The target is a regulatory Fis family protein from Kerstersia.

Target sequence: MAHRVREGGLLMLPGDAAWAGAWRDTLGDTAARLLVRDIDLLQVFGATVAAEAMMAQPGDAGGDSLAAQALGRLDPVLRRFDFCILPVQRASLRRARLMLAWRRHAGASVPLLGLLDGLTAPAIRDLLLLGMDDFVLGDANADEVLARAARFPAAARNRDERSGGVAGAPAGLPAEVRTGLPAAGMPLLALCGISHAEVPFQEAKRQVLGQFEQEYLNVALRDAGGNVAAAARAVNKHRRAFWSLMRKHGFDARRYRQAPGEAVS

Starting minibinder sequence: MKLNLTEEQQKKFDRLEELRKEMKDLFQKGADSEEDKKRVYELMAEFLDTFFDLFDELSIIDKMKLYKYFAAILAFMI

Predicted structure:
Amino acid sequence: MAHRVREGGLLMLPGDAAWAGAWRDTLGDTAARLLVRDIDLLQVFGATVAAEAMMAQPGDAGGDSLAAQALGRLDPVLRRFDFCILPVQRASLRRARLMLAWRRHAGASVPLLGLLDGLTAPAIRDLLLLGMDDFVLGDANADEVLARAARFPAAARNRDERSGGVAGAPAGLPAEVRTGLPAAGMPLLALCGISHAEVPFQEAKRQVLGQFEQEYLNVALRDAGGNVAAAARAVNKHRRAFWSLMRKHGFDARRYRQAPGEAVS
Amino acid sequence: MKLNLTEEQQKKFDRLEELRKEMKDLFQKGADSEEDKKRVYELMAEFLDTFFDLFDELSIIDKMKLYKYFAAILAFMI
């Protein structure tokens, strides 16, 4: 019978929507096997969810719940497509990193094709490490998109050379229903430039923890005016452990005693 | 939330709050016209640019505070 038309969902994102639409229009008489449809985020979320997000109290746990609801509304829309297209320009690189981090946490299975313009090779590699499945450059035609999309496994649904089919429903994989923020740390790690696949896990953990420890020590010592015992107590650490952290990172408590009103933060 | 911002960083934070309020007002009025939708996308784009410019300047602890403060808005903007 006729070959199945591949449908791509084009994410119409703030700052990128005009460019993405112009690119879609260049597809013109597309190959008969590719259909690109816009995903309008304002329609997906609706005005009520958007208004609630804008009115959420800063730092309120309710804000985390609204974030989870927004992500939960987007995923079913994306799953209707064979793959989705994420436009990324230099200015939107940081948003793309955040989205990929949240997508990885949510466990989304819809393949994501980057439509990339003006990015360096290291930036492109970084997006791939964060979970972008493949990419085309911003002047790609329909044949190039199809060529990349054809490599996406239909068996992202468990094409299986091993299970023999009787693994059963993955009873150990409940639906990923999140009622709060994604697992702590992953979006923050991505925003701090750490990509798990390129850096060994223990090295990535060490880098983030080291930076975290330095900032904790700085704040604790400043608040305690250089009194080490008071600083350690304020952060619920034994004095010996706190002193060990200070030595590890080269902190000198005397700098905090002698600079009342000094601009050293 | 307590952030120790420089004067320049405080201006960025204040701008984020202005953008949030303007977007809120548009959505409360319905944001139904093509002009309103276009305006909302412009505000969202400026919000994201300003947020990440500020975020990049902060310590990791303050990055965490800023991210949590705006998490609902960010999730909506992807």

Every structure and outcome here comes from computation, and none has been measured in an experiment.

What happens if the binder's third helix takes I61Y/Y67F? The pair is predicted to be harmless but no improvement, so the starting sequence remains the working design. Binder I61 lies against target F212, E215 and Y216, whereas Y61 reaches only E215. Without its hydroxyl, F67 gives up a hydrogen bond to target W102, but it keeps touching that ring and adds L98, P187, L188 and L191. The wider nonpolar contact may offset the losses.

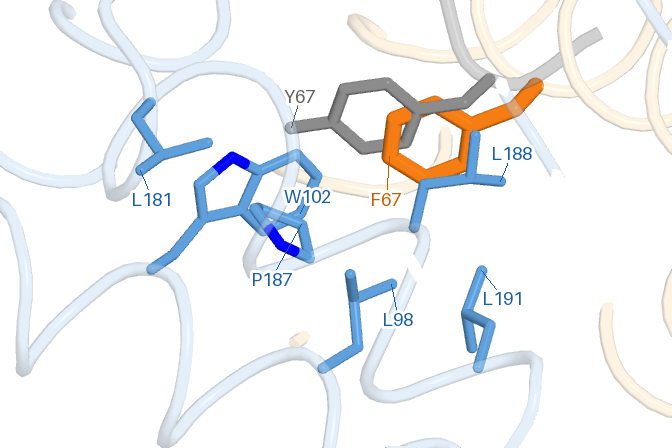
Y67F, with the old side chain in gray, the new one in orange, and target residues including L98, W102, L188 and L191 in blue. Each close-up shows one of several predicted models, with close polar atoms joined by dashes; only those that persist from model to model count as bonds in the text.

How does the binder fare with D53N/S59Y, in the second helix and the loop after it? Computed binding goes down, and neither edit is kept. Binder D53 forms a salt bridge with target R94, while neutral N53 finds no lasting partner. Position 59 makes no stable contact as either serine or tyrosine, so the missing charge pair is the likelier cause.

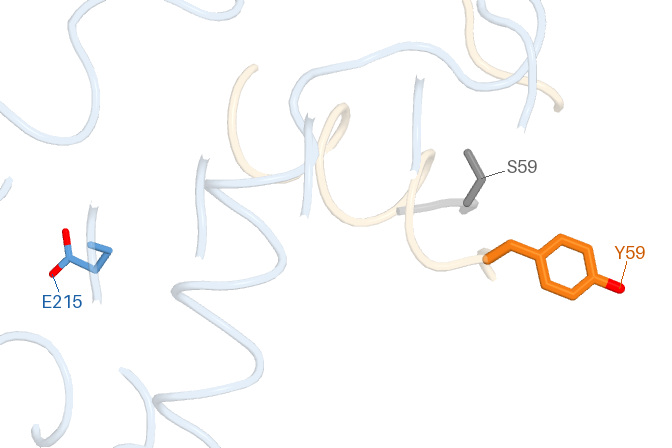
The binder's S59Y edit, shown with target E215.

What about F27V/Y69M, in the first and third helices? These edits are predicted to be tolerated, with no gain, and the working design stays as it is. The binder's F27 ring spreads across target L42, A47, A50, A51 and M54, and the smaller valine retains only A47 and M54. Binder M69 meets target P58 as the tyrosine does. The contacts do not explain why shrinking position 27 costs so little.

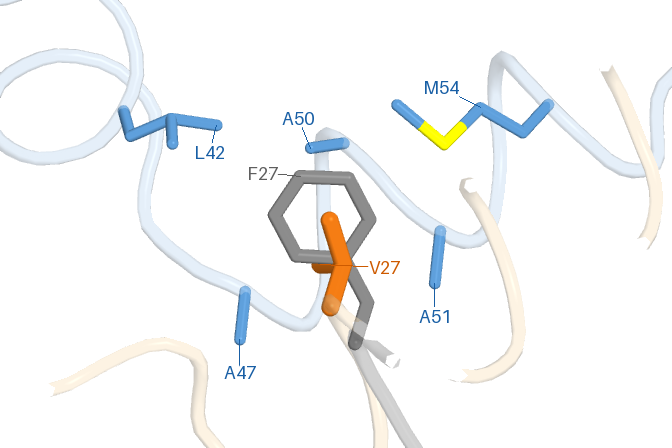
F27V beside target L42, A47, A50, A51 and M54.

Suppose a step replaces three isoleucines at once, as I60S/I61F/I78V: what follows? Predicted affinity falls sharply, and the edits are dropped. In the working design, I60 and I61 begin the third helix against target Q211, F212, E215 and Y216, while terminal I78 touches target L74 and M99. The variant cannot be placed reliably, so its contacts are unknown. Serine and valine both offer less nonpolar surface, which could loosen both ends of the helix.

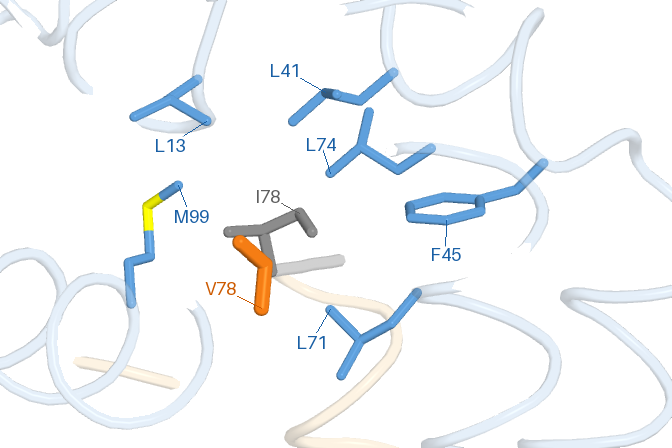
I78V among target residues including L71, L74 and M99.

What does I61Q/I73V/M77L do to the third helix? It is expected to hurt badly and is not carried forward. Beforehand, binder I61 rests on the target patch around F212, I73 touches target M54, and M77 just grazes target P14 and R95. Afterward there is no trustworthy arrangement to inspect. A polar glutamine and a shorter valine may suit these largely nonpolar neighbours poorly, but no single edit can be blamed.

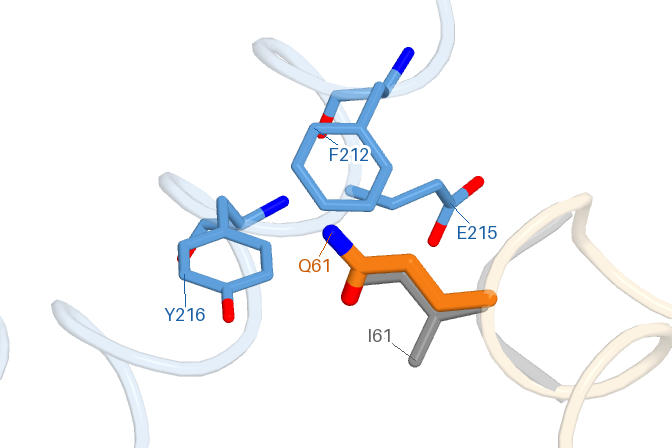
I61Q, overlaid on the earlier design's pose, with target F212, E215 and Y216.

How does the first helix respond to two new aromatic rings, K24W/Q28F? The change is predicted to be very damaging, and it is set aside. Binder K24 lies along target M54 and M55, and Q28 only brushes M55. The variant has no dependable docking position. Lysine has a slender, flexible hydrocarbon stretch that can fit against methionine, and bulky rings may be harder to accommodate there.

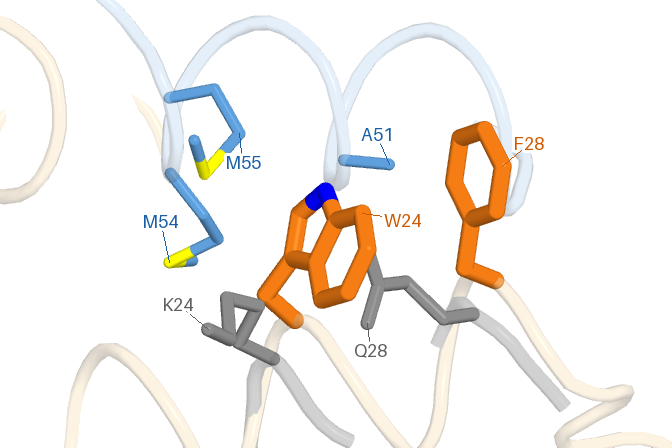
K24W/Q28F near target A51, M54 and M55.

And what comes of Q9N/Y69Q/A72Y? Predicted affinity rises, and this becomes the working design. In the binder's third helix, A72 touches only target G63, whereas Y72 also reaches A53 and A56 and hydrogen-bonds to the A56 backbone. Binder Q69 keeps the contact with target P58, and position 9 in the first helix stays out of the interface. Nearby, binder L74 picks up target L98, and binder A75 picks up target L71. Tyrosine filling unused space is a plausible explanation, though the edits are not tested separately.

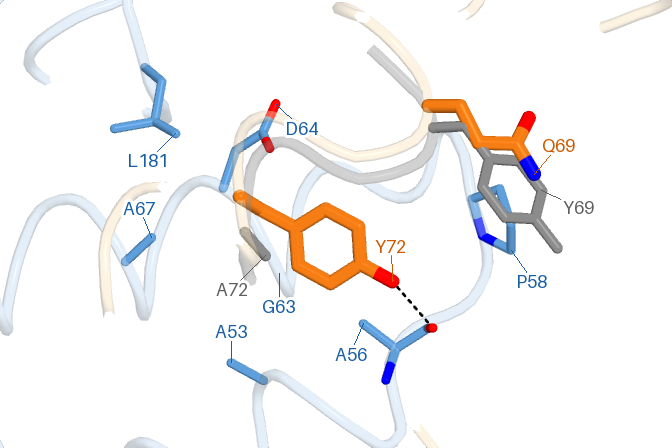
A72Y and Y69Q with target residues including A53, A56, P58 and G63.

What is the effect of K37F/Y41F in the second helix? Computed binding goes down steeply, so both edits are discarded. Binder K37 touches target L42, but F37 holds no steady contact. Binder Y41 hydrogen-bonds to the backbone of target M12 and nestles among M12, L13, P14, A17 and L42, while F41 keeps just P14 and L42. The binder shifts, and its R20 lets go of target M54. New polar links to target R94 and R97 do not make up the difference. The tyrosine hydroxyl may help to fix the binder's orientation.

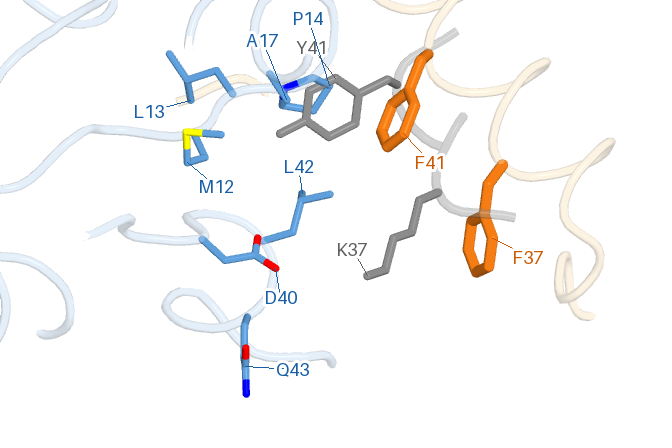
Y41F and K37F with target residues including M12, P14, D40 and L42.

Where does I60M/F76L, at opposite ends of the third helix, lead? It is predicted to be harmful, and the working design is unchanged. Binder position 60 trades target Q211 for L188, C192 and F212. Binder F76 sits among target F45, V49, A50, A53, A67 and A70, of which leucine reaches only F45, A50 and A53. Contacts from binder F27 to target A47 and binder A75 to target L71 also disappear. Leucine may underfill this hydrophobic pocket, although I60M could contribute.

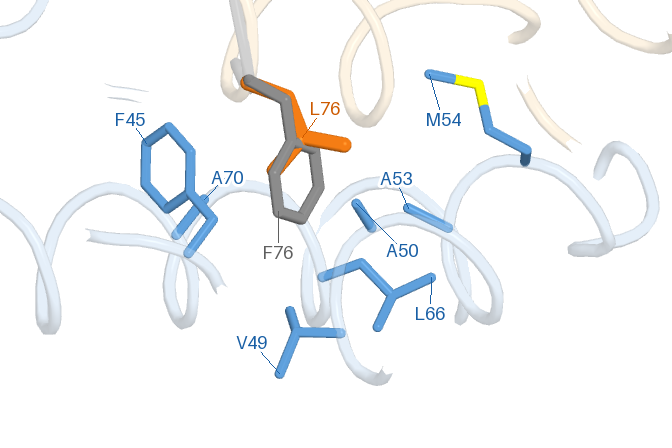
F76L amid target residues including F45, V49, A50, A53 and A70.

What would you expect from Y41P/F76Y/I78E? Predicted affinity falls a long way, and nothing is retained. No credible complex emerges, so only the old contacts offer clues. Proline removes the ring and hydroxyl with which binder Y41 grips the target loop at M12, and it can distort a helix. F76Y adds a hydroxyl where the target offers nonpolar F45 and V49, and I78E puts a charge on a residue that meets target L71 and M99. Any of these could be responsible.

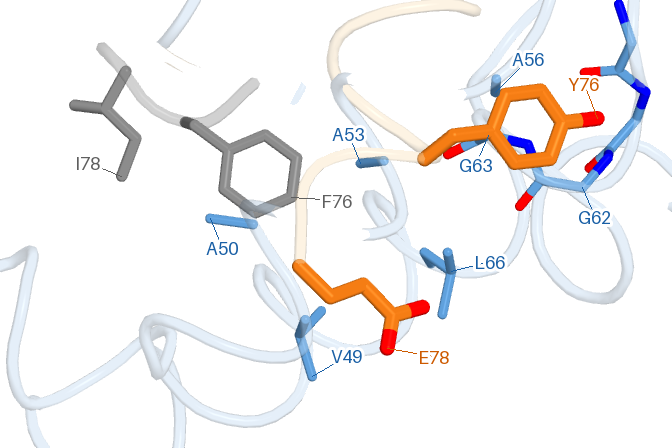
I78E and F76Y, superimposed on the earlier design's pose, with target residues including V49, A53, G63 and L66.

How about K37Y/S59A/Y72R? This step is predicted to be severely harmful and is left behind. It replaces binder K37, which leans on target L42, and binder Y72, which covers target A53, A56 and G63. Binder S59 has no regular partner to lose. The variant's placement is too uncertain to give new contacts, but a charged arginine may be a poor substitute for a ring lying over small, uncharged residues.

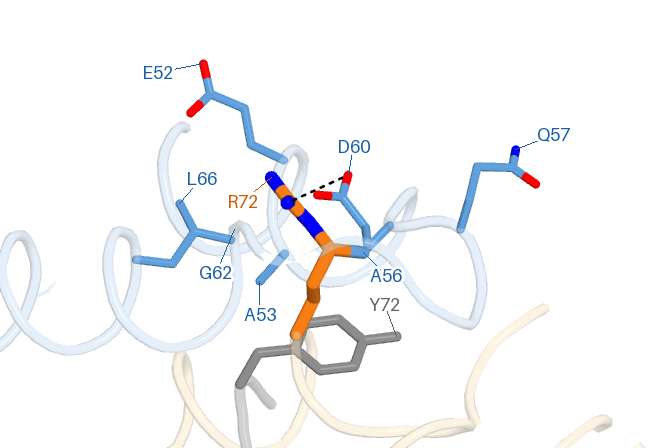
Y72R with target residues including E52, A53, A56 and D60.

What happens with D56Y/L74M, in the second and third helices? The pair is expected to hurt greatly, and the working design stands. Binder D56 forms a salt bridge with target R94, and binder L74 rests against target L98. The variant settles into no clear binding mode. Tyrosine cannot supply the negative charge, which suggests a cause, but the methionine's share is unknown.

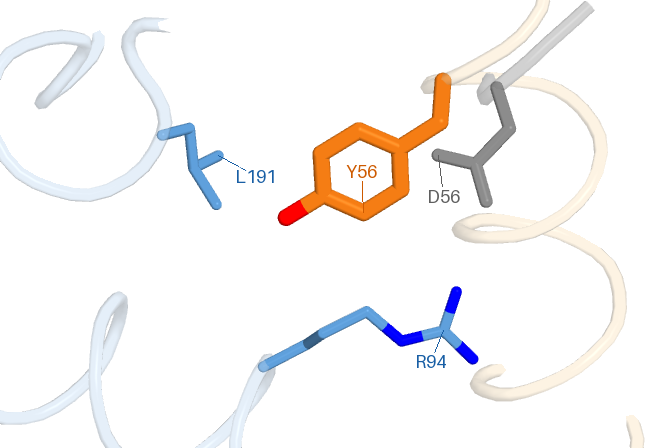
D56Y next to target R94 and L191.

And if the edits are D56E/K68E? They are predicted to be advantageous, and both join the working design. Binder E56 preserves the salt bridge to target R94 with a longer side chain. In the third helix, K68 has no consistent partner, whereas E68 hydrogen-bonds to the backbone of target G63. Binder D53 regains its bridge to target R94, binder A45 meets target P14, and binder Y72 meets target L66. In exchange, Y72 loses its hydrogen bond to target A56, and binder Y67 and Q69 leave target P187 and P58, respectively. The added polar links may account for the gain, but neither edit can take the credit alone.

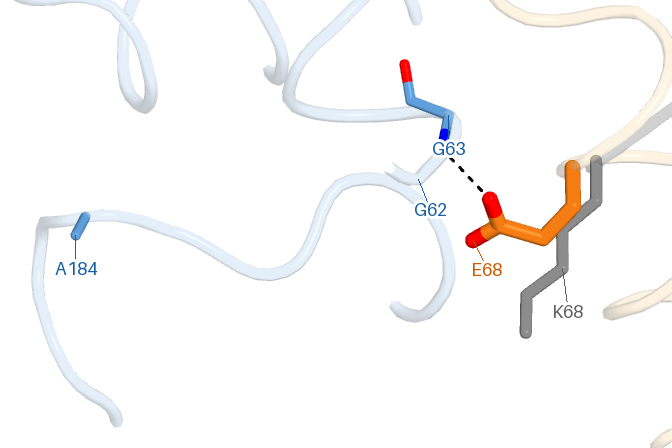
K68E with target G62, G63 and A184.

What does R20A/F76L do? Computed binding goes far down, and the edits are not adopted. From the first helix, binder R20 lies against target M54 and hydrogen-bonds to its backbone, a bond that alanine's side chain cannot make. Binder F76 occupies the pocket of target F45, V49, A53 and A70. The variant's position is unresolved, perhaps because two anchors weaken together.

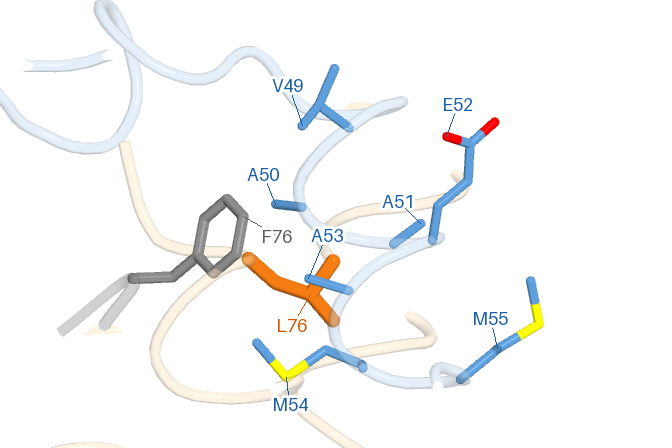
F76L, laid onto the earlier design's pose, with target residues including V49, A50, A53 and M54.

What of L3I/L19I/I73M, all exchanges between hydrophobic residues? Predicted affinity falls, so the working design is kept. Binder position 3, in the opening loop, and position 19, in the first helix, have no sustained contact before or after. Binder position 73 touches target M54 as either isoleucine or methionine. The contacts leave this loss unexplained.

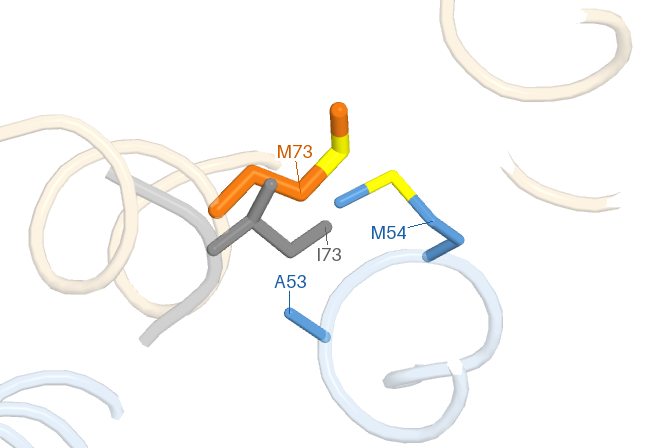
I73M beside target A53 and M54.

How does the binder take A45D/A71M, in the second and third helices? The step is predicted to be highly damaging and is rejected. Binder A45 fits against target P14, and binder A71 against target G63. Their larger replacements make only glancing contact, D45 with target P14 and G15, and M71 with target W102. Binder Y72 gains a hydrogen bond to target D64 but leaves A53 and L66, while binder F76 gains target M54 and binder A75 loses target A67. Small side chains may be what lets these surfaces sit close together.

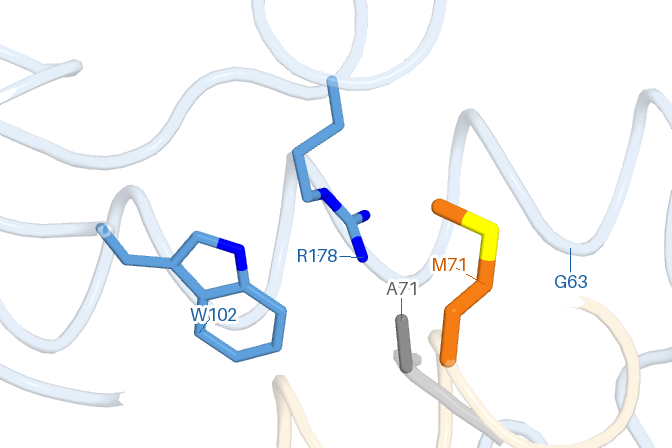
A71M with target G63, W102 and R178.

What results from R20H/E68Q/F76L? Computed binding goes down markedly, and none of the edits is kept. In the working design, R20 and E68 hydrogen-bond to the target backbone at M54 and G63, respectively, and F76 fills the pocket beside target F45. The variant yields no convincing pose. Histidine's shorter reach, glutamine's missing charge and leucine's smaller size could each play a part.

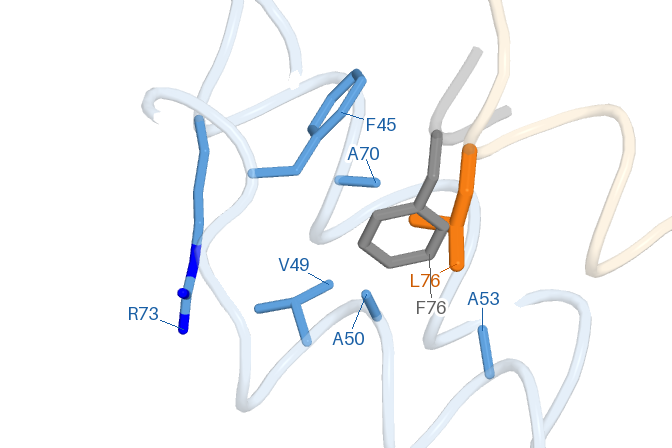
F76L with target residues including F45, V49, A53 and A70.

The best design overall carries Q9N/D56E/K68E/Y69Q/A72Y. Its interface is modelled with confidence, and its predicted binding is far better than that of the starting sequence.

Final sequence: MKLNLTEENQKKFDRLEELRKEMKDLFQKGADSEEDKKRVYELMAEFLDTFFDLFEELSIIDKMKLYEQFAYILAFMI

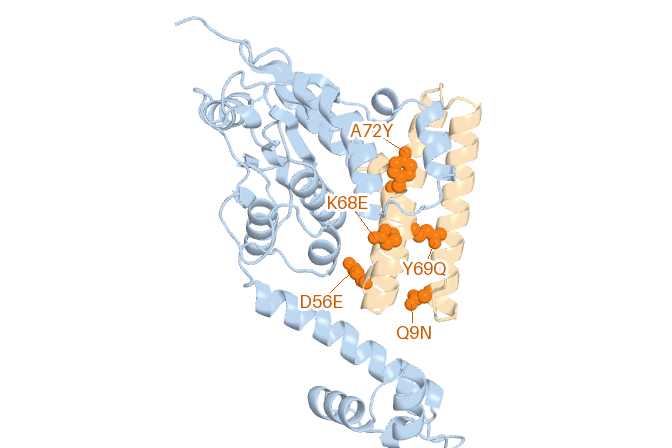
The whole final complex, with the target in pale blue, the binder in pale orange, and side chains that differ from the start as orange spheres.

So what does this target want from a binder? The predictions favor aromatic rings on its nonpolar patches: binder F76 among target F45, V49, A53 and A70, binder Y72 over target A53 and A56, and binder Y41 on the target loop around M12, with its hydroxyl available to the backbone. Around these they favor acidic residues at binder positions 53 and 56, facing target R94, along with binder R20 and E68 to reach the target backbone at M54 and G63. They also favor keeping alanine at binder positions 45 and 71 and isoleucine at 60, 73 and 78. Binder positions 27, 61, 67 and 69 appear to allow some variation.

The changes to avoid, by the same predictions, are removing the acids opposite target R94, replacing binder F76 with leucine, introducing rings at binder positions 24, 28 and 37, and placing charge at binder positions 45, 72 or 78. Every step changes several residues together, so each of these preferences is an inference from combined edits.